User: Which surface of the target, a polysaccharide deacetylase family protein from Eubacteriales, is in play for this 71-residue minibinder?

Target sequence: MYLTFDCGYENGFTAAILDTLKEKKVPAAFFVTGDFLDAAPDMIKRMTKEGHIVGNHTEHHPDMSAISSLSAFQQELSAVEASYAEITGESLPAYYRPPQGKYSPENLKQADELGYATIFWSLAYVDWNQDDQPTREEAFEKLLGRIHPGAVVLLHSTSEANASYLGELLDQWKALGYRFGTLDELTGQDLSSDDPKADPGGHDDV

Starting binder: RIRIYGVVLRIYDDPDDPDYLNVLVHAEDEDGFSFQVMIRVRRSGPDVQDLEVGDEILFDPDEEVADIVIV

Advisor: It is a patch of helices and loops that mixes hydrophobic side chains, charged groups and accessible backbone. The starting binder has no reliable placement on it, so its contacts are unknown. Every structure and effect on binding described here comes from computation, not measurement.

User: What does Phe35Tyr do in the binder's third strand?

Advisor: It is predicted to be tolerated, with essentially no change. Adding a hydroxyl to the ring leaves the placement uncertain, and the starting design remains the current lead.

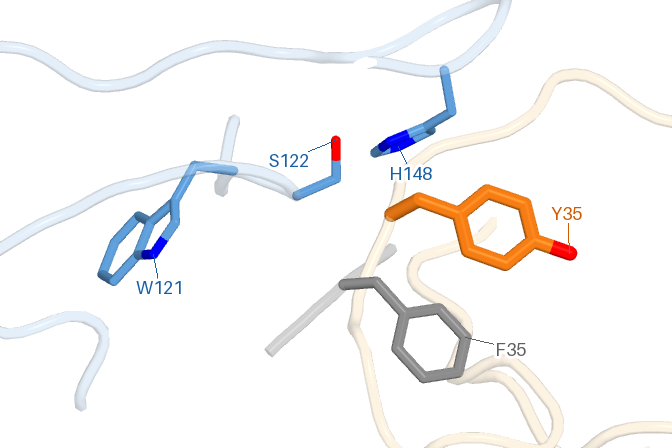
Phe35Tyr, with the old side chain in gray, the new one in orange, and target Trp121, Ser122 and His148 in blue. Only one of the repeated predictions is pictured each time, with dashes for its possible hydrogen bonds; only those that persist from model to model count as bonds in the text.

User: And Ser34Gln, next door?

Advisor: The predicted effect is neutral. With this longer polar side chain the binder still has no settled position, and the edit is not kept.

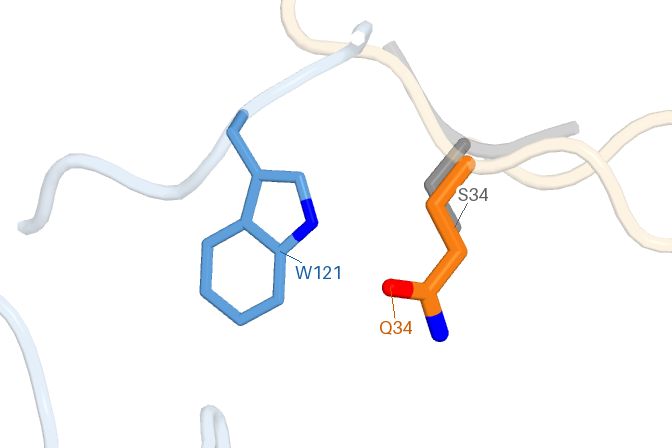
Ser34Gln with target Trp121.

User: What about Leu9Lys+Tyr12Phe in the first strand?

Advisor: The pair is predicted to impair binding and is dropped. It replaces a hydrophobic side chain with a charged one and removes a ring hydroxyl, but there is no dependable pose to explain the result.

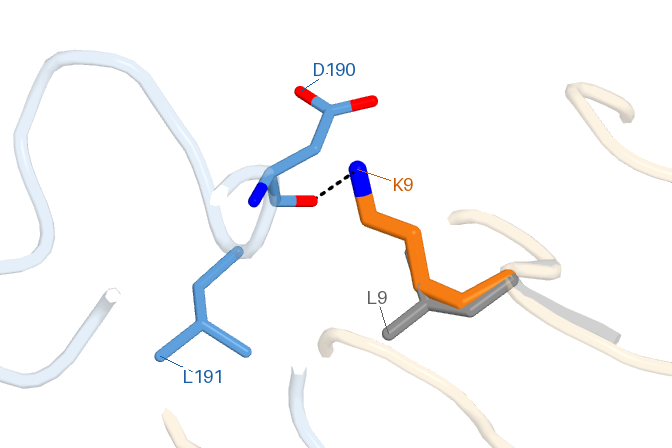
Leu9Lys with target Asp190 and Leu191, the old binder overlaid on the new pose.

User: How does Tyr12His+Gly54Phe fare, in the first and fourth strands?

Advisor: It is predicted to be damaging, so the starting design stays. Placement remains unresolved, and the smaller ring at position 12 cannot be judged apart from the added bulk at 54.

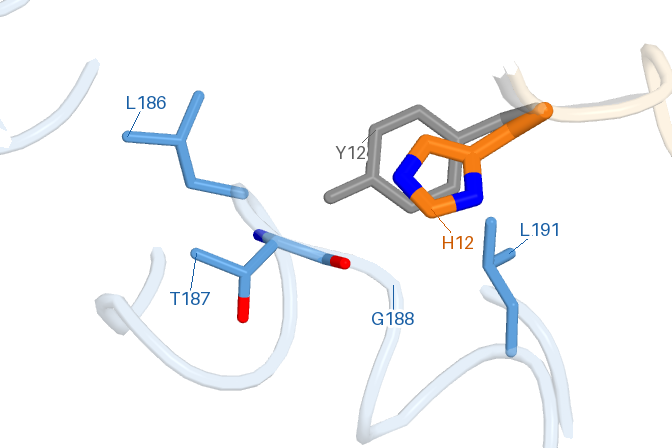
Tyr12His with target Leu186, Thr187, Gly188 and Leu191, the old binder overlaid on the new pose.

User: What happens with Ser34Asn in the third strand?

Advisor: This edit is predicted to improve binding and gives the current lead. The binder now has a defined pose, with Asn34 grazing target Trp121 and Ser122. Since glutamine makes no difference, the shorter amide may fit better, though such faint contacts explain little.

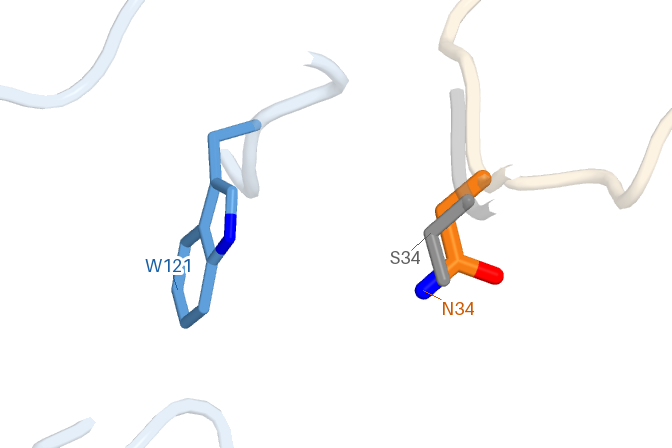
Ser34Asn with target Trp121.

User: And Leu24Tyr+His26Ser in the second strand?

Advisor: Binder Leu24 brushes target Ala117, Thr118 and Thr187, while binder His26 rests against target Phe120. Changing both is predicted to be damaging, and neither edit is kept. The pose becomes uncertain again. Lost ring packing at 26 or crowding at 24 could be responsible.

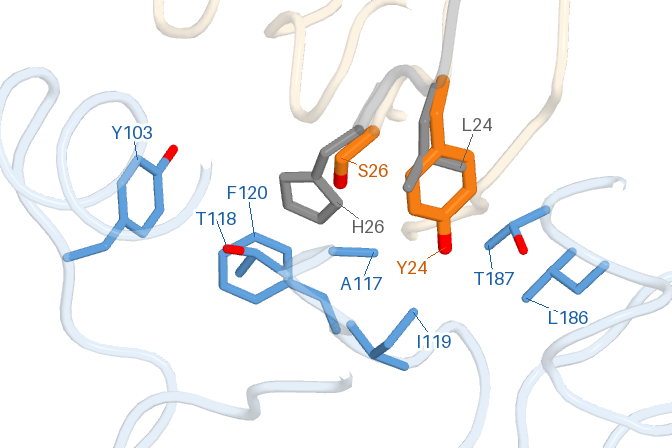
Leu24Tyr+His26Ser with target residues including Ala117, Thr118, Phe120 and Thr187.

User: What does Gly54Ala do in the fourth strand?

Advisor: Binder Gly54 only skims target Pro105 and Leu108. The edit is predicted to improve binding greatly and joins Asn34 in the current lead. Ala54 nestles against Pro105, Leu108 and Lys109 on a target helix. Its methyl group probably fills a small gap, and it may also steady the strand, since alanine is less flexible than glycine.

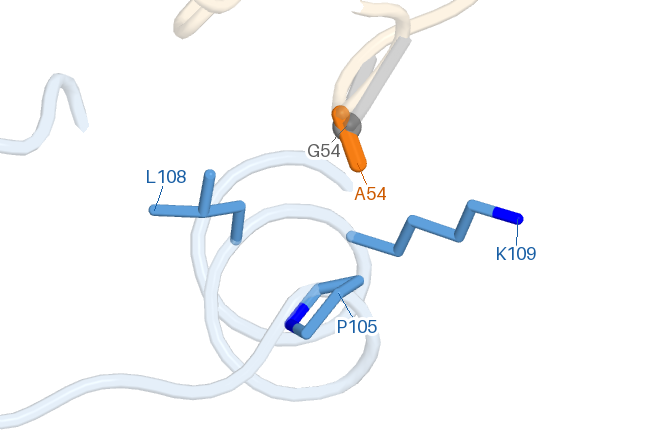
Gly54Ala with target Pro105, Leu108 and Lys109.

User: How about His26Phe+Glu63Asp?

Advisor: Binder His26 lies against target Phe120, and Glu63, in a binder loop, has no lasting target contact. The combination is predicted to be advantageous, and both edits carry forward. Phe26 still meets target Phe120, while Asp63 stays unengaged. A more hydrophobic ring plausibly suits that aromatic partner, but this trial does not isolate it.

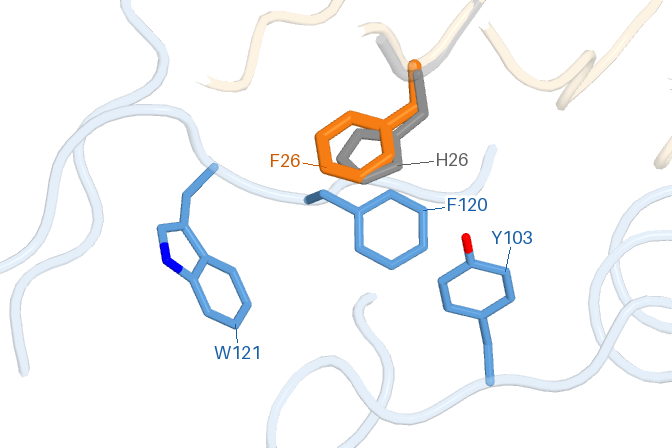
His26Phe with target Tyr103, Phe120 and Trp121.

User: What comes of Ile4Val+Phe33Tyr, in the first and third strands?

Advisor: Neither original residue touches the target consistently. Together the edits are predicted to improve binding, and both enter the current lead. Tyr33 leans on target Arg146 and hydrogen-bonds to it, while Val4 makes no stable contact. Elsewhere, binder Arg10 loses a hydrogen bond to the backbone of target Asp112. The new hydroxyl offers one explanation, but valine could also matter through the binder's fold.

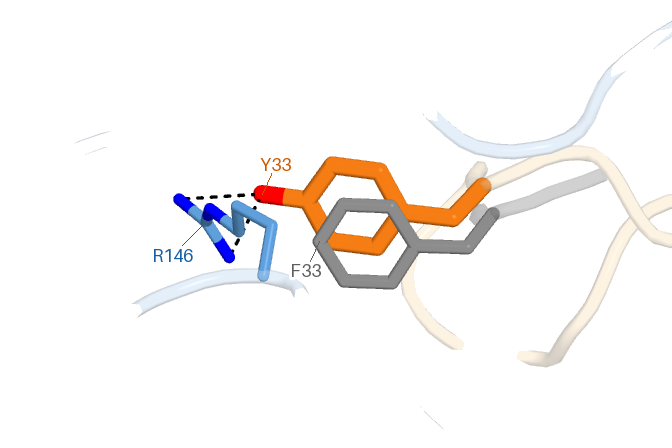
Phe33Tyr with target Arg146.

User: And Val7Leu+Arg10Leu in the first strand?

Advisor: Binder Val7 sits against target Leu108. Binder Arg10 forms a salt bridge with target Asp112, hydrogen-bonds to the backbone of target Gly115, and lies along target Gly115, Tyr116 and Ala117. The pair is predicted to impair binding severely and is discarded.

Leu7 reaches target Tyr103 as well as Leu108, but Leu10 touches only target Thr187. Binder Tyr12 gains a hydrogen bond to that threonine's backbone, and binder Val53 loses contact with target Lys109. Losing arginine's polar interactions is a likely cause, though the larger residue at 7 may contribute.

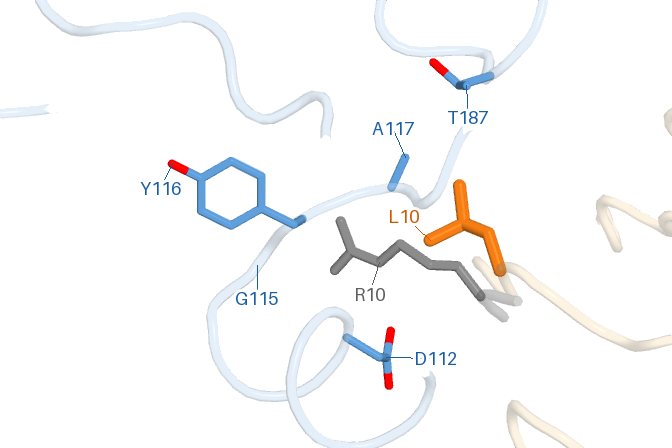
Arg10Leu with target Asp112, Gly115, Tyr116, Ala117 and Thr187.

User: What does Tyr33Asn do on its own?

Advisor: Binder Tyr33 has its hydrogen bond and packing with target Arg146. Replacing it is predicted to be tolerated, with binding about the same, so the current lead keeps tyrosine. Asn33 has no persistent target contact. The Arg146 interaction therefore seems dispensable, and the earlier gain may have come from Val4 or from removing phenylalanine at 33.

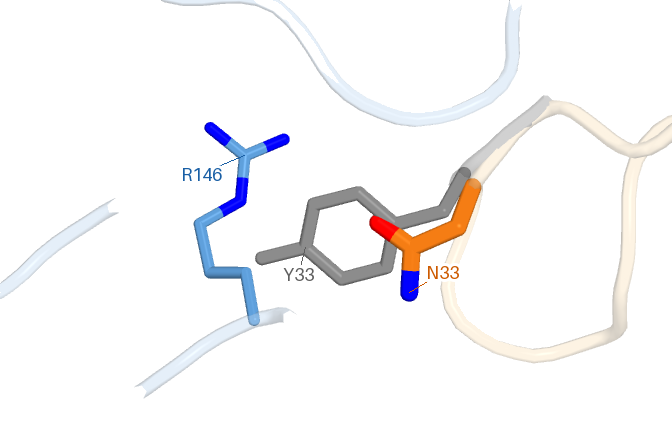
Tyr33Asn with target Arg146.

User: How does Val7Met fare?

Advisor: Binder Val7 contacts target Leu108, and the swap is predicted to be damaging, so valine stays. Met7 adds contact with target Tyr103. Meanwhile, binder Arg10 trades its hydrogen bond to the target's Gly115 backbone for one to the Asp112 backbone, and leaves target Tyr116. The longer side chain may disturb that neighboring arrangement, and valine's branched shape generally suits a strand.

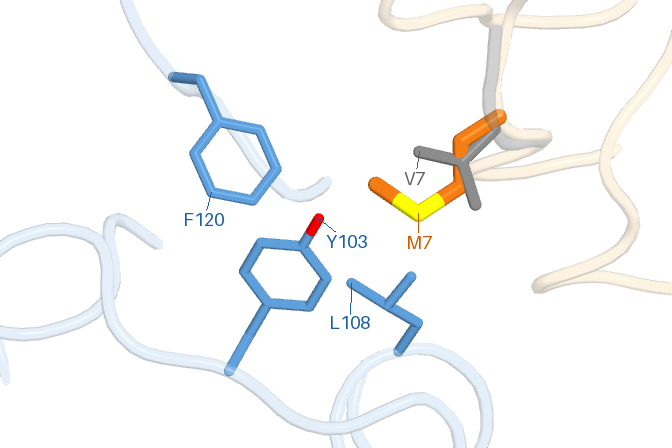
Val7Met with target Tyr103, Leu108 and Phe120.

User: What about Leu24Phe+Ala54Gly?

Advisor: Binder Leu24 lightly touches target Ala117, Thr118, Leu186 and Thr187, while Ala54 fits against target Pro105, Leu108 and Lys109. This trial is predicted to impair binding, leaving the current lead unchanged. Phe24 presses on target Ile119, Leu186 and Thr187, and binder Gln36 gains packing with target Ile119 and Phe120, but Gly54 merely grazes target Leu108. Given the earlier Gly54Ala result, losing the methyl probably outweighs any benefit from the new contacts.

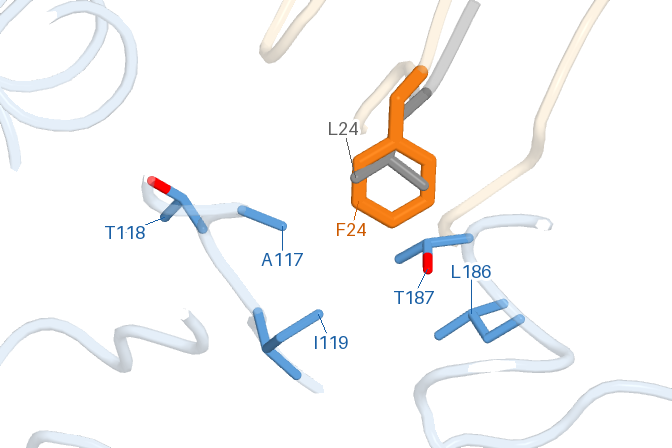
Leu24Phe with target Ala117, Thr118, Ile119, Leu186 and Thr187.

User: What happens with Arg10Glu?

Advisor: Binder Arg10 pairs with target Asp112 and follows the target loop from Gly115 to Ala117. Reversing its charge is predicted to be damaging, and arginine is retained. Glu10 touches target Asp112 and Ala117, and binder Tyr12 picks up target Gln189. Two negative charges now sit close together where the salt bridge was, which likely explains the loss.

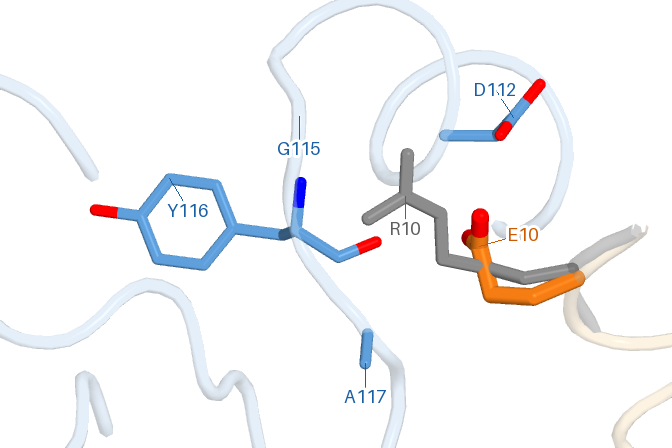
Arg10Glu with target Asp112, Gly115, Tyr116 and Ala117.

User: And Tyr12Pro?

Advisor: Binder Tyr12 makes only glancing contact with target Ala117, Thr187 and Gln189. Proline here is predicted to impair binding and is not adopted. It holds no steady target contact, and binder Arg10 loses both its hydrogen bond and its packing with target Gly115. Proline lacks a backbone amide hydrogen and restricts the chain, so it may distort the strand that positions arginine.

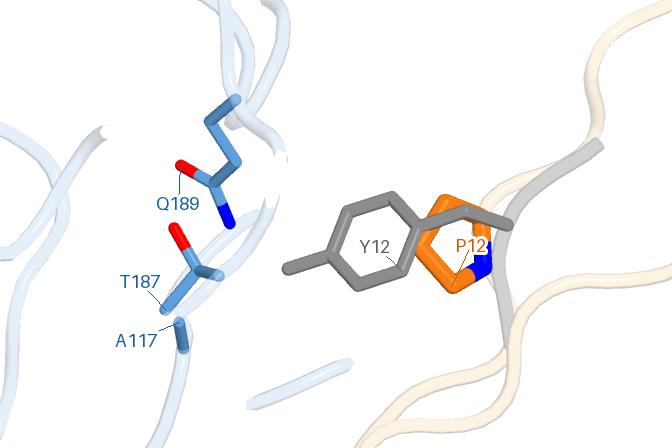
Tyr12Pro with target Ala117, Thr187 and Gln189.

User: What does Arg10Ile+Val53Ile do?

Advisor: Binder Arg10 engages target Asp112 and the following loop, while Val53, in a binder loop, rests on target Leu108, Lys109 and Asp112. The pair is predicted to be highly damaging and is set aside.

Ile10 meets target Ala117 and Thr187 with no salt bridge, and Ile53 keeps target Leu108 and Asp112 but loses Lys109. Binder Val7 gains target Tyr103, and binder Tyr12 gains target Thr187 and Gly188, yet binder Gln36 loses its hydrogen bond to the target's Thr118 backbone. Extra packing again seems unable to replace arginine, although the two edits cannot be separated.

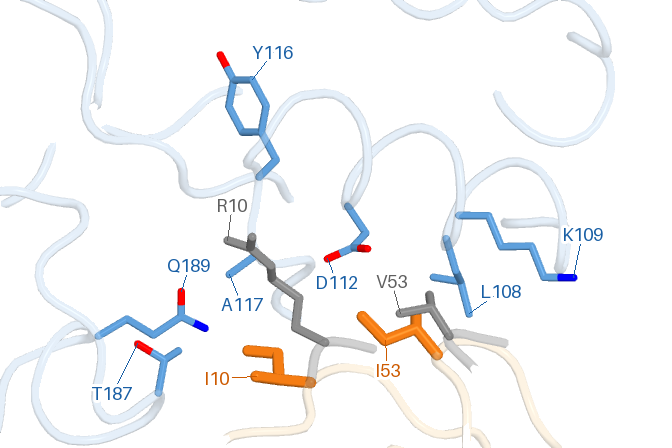
Arg10Ile+Val53Ile with target residues including Leu108, Lys109, Asp112, Ala117 and Thr187.

User: Which design is best overall?

Advisor: It is the current lead, carrying Ile4Val+His26Phe+Phe33Tyr+Ser34Asn+Gly54Ala+Glu63Asp. It is predicted to bind far better than the start, with a confidently modelled interface.

Its sequence: RIRVYGVVLRIYDDPDDPDYLNVLVFAEDEDGYNFQVMIRVRRSGPDVQDLEVADEILFDPDDEVADIVIV

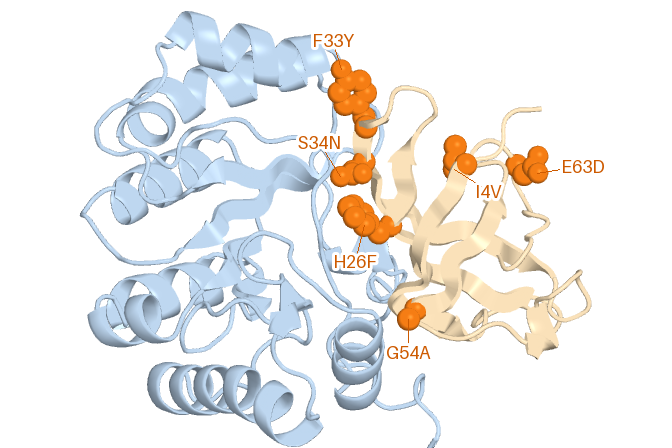
The whole final complex, with the target in pale blue, the binder in pale orange, and side chains that differ from the start as orange spheres.

User: What does this target want from a binder?

Advisor: The predictions favor compact hydrophobic side chains against the target helix bearing Pro105, Leu108 and Lys109. Alanine at binder position 54 has the clearest support, flanked by Val7 and Val53. They also favor arginine at 10, whose positive charge and reach serve both target Asp112 and the backbone of target Gly115.

Around target Phe120, the favored design offers Leu9 and an aromatic ring at 26. Its Gln36 hydrogen-bonds to the backbone of target Thr118 and Phe120, and its Met38 covers target Thr187, though no trial isolates any of these residues. Asparagine is preferred to serine or glutamine at binder position 34, while contact between position 33 and target Arg146 looks optional.

In the binder, the predictions argue against an acidic or aliphatic residue at 10, methionine at 7, proline at 12 and glycine at 54. Added packing is not favored when it comes at the cost of arginine's polar contacts or alanine's close fit.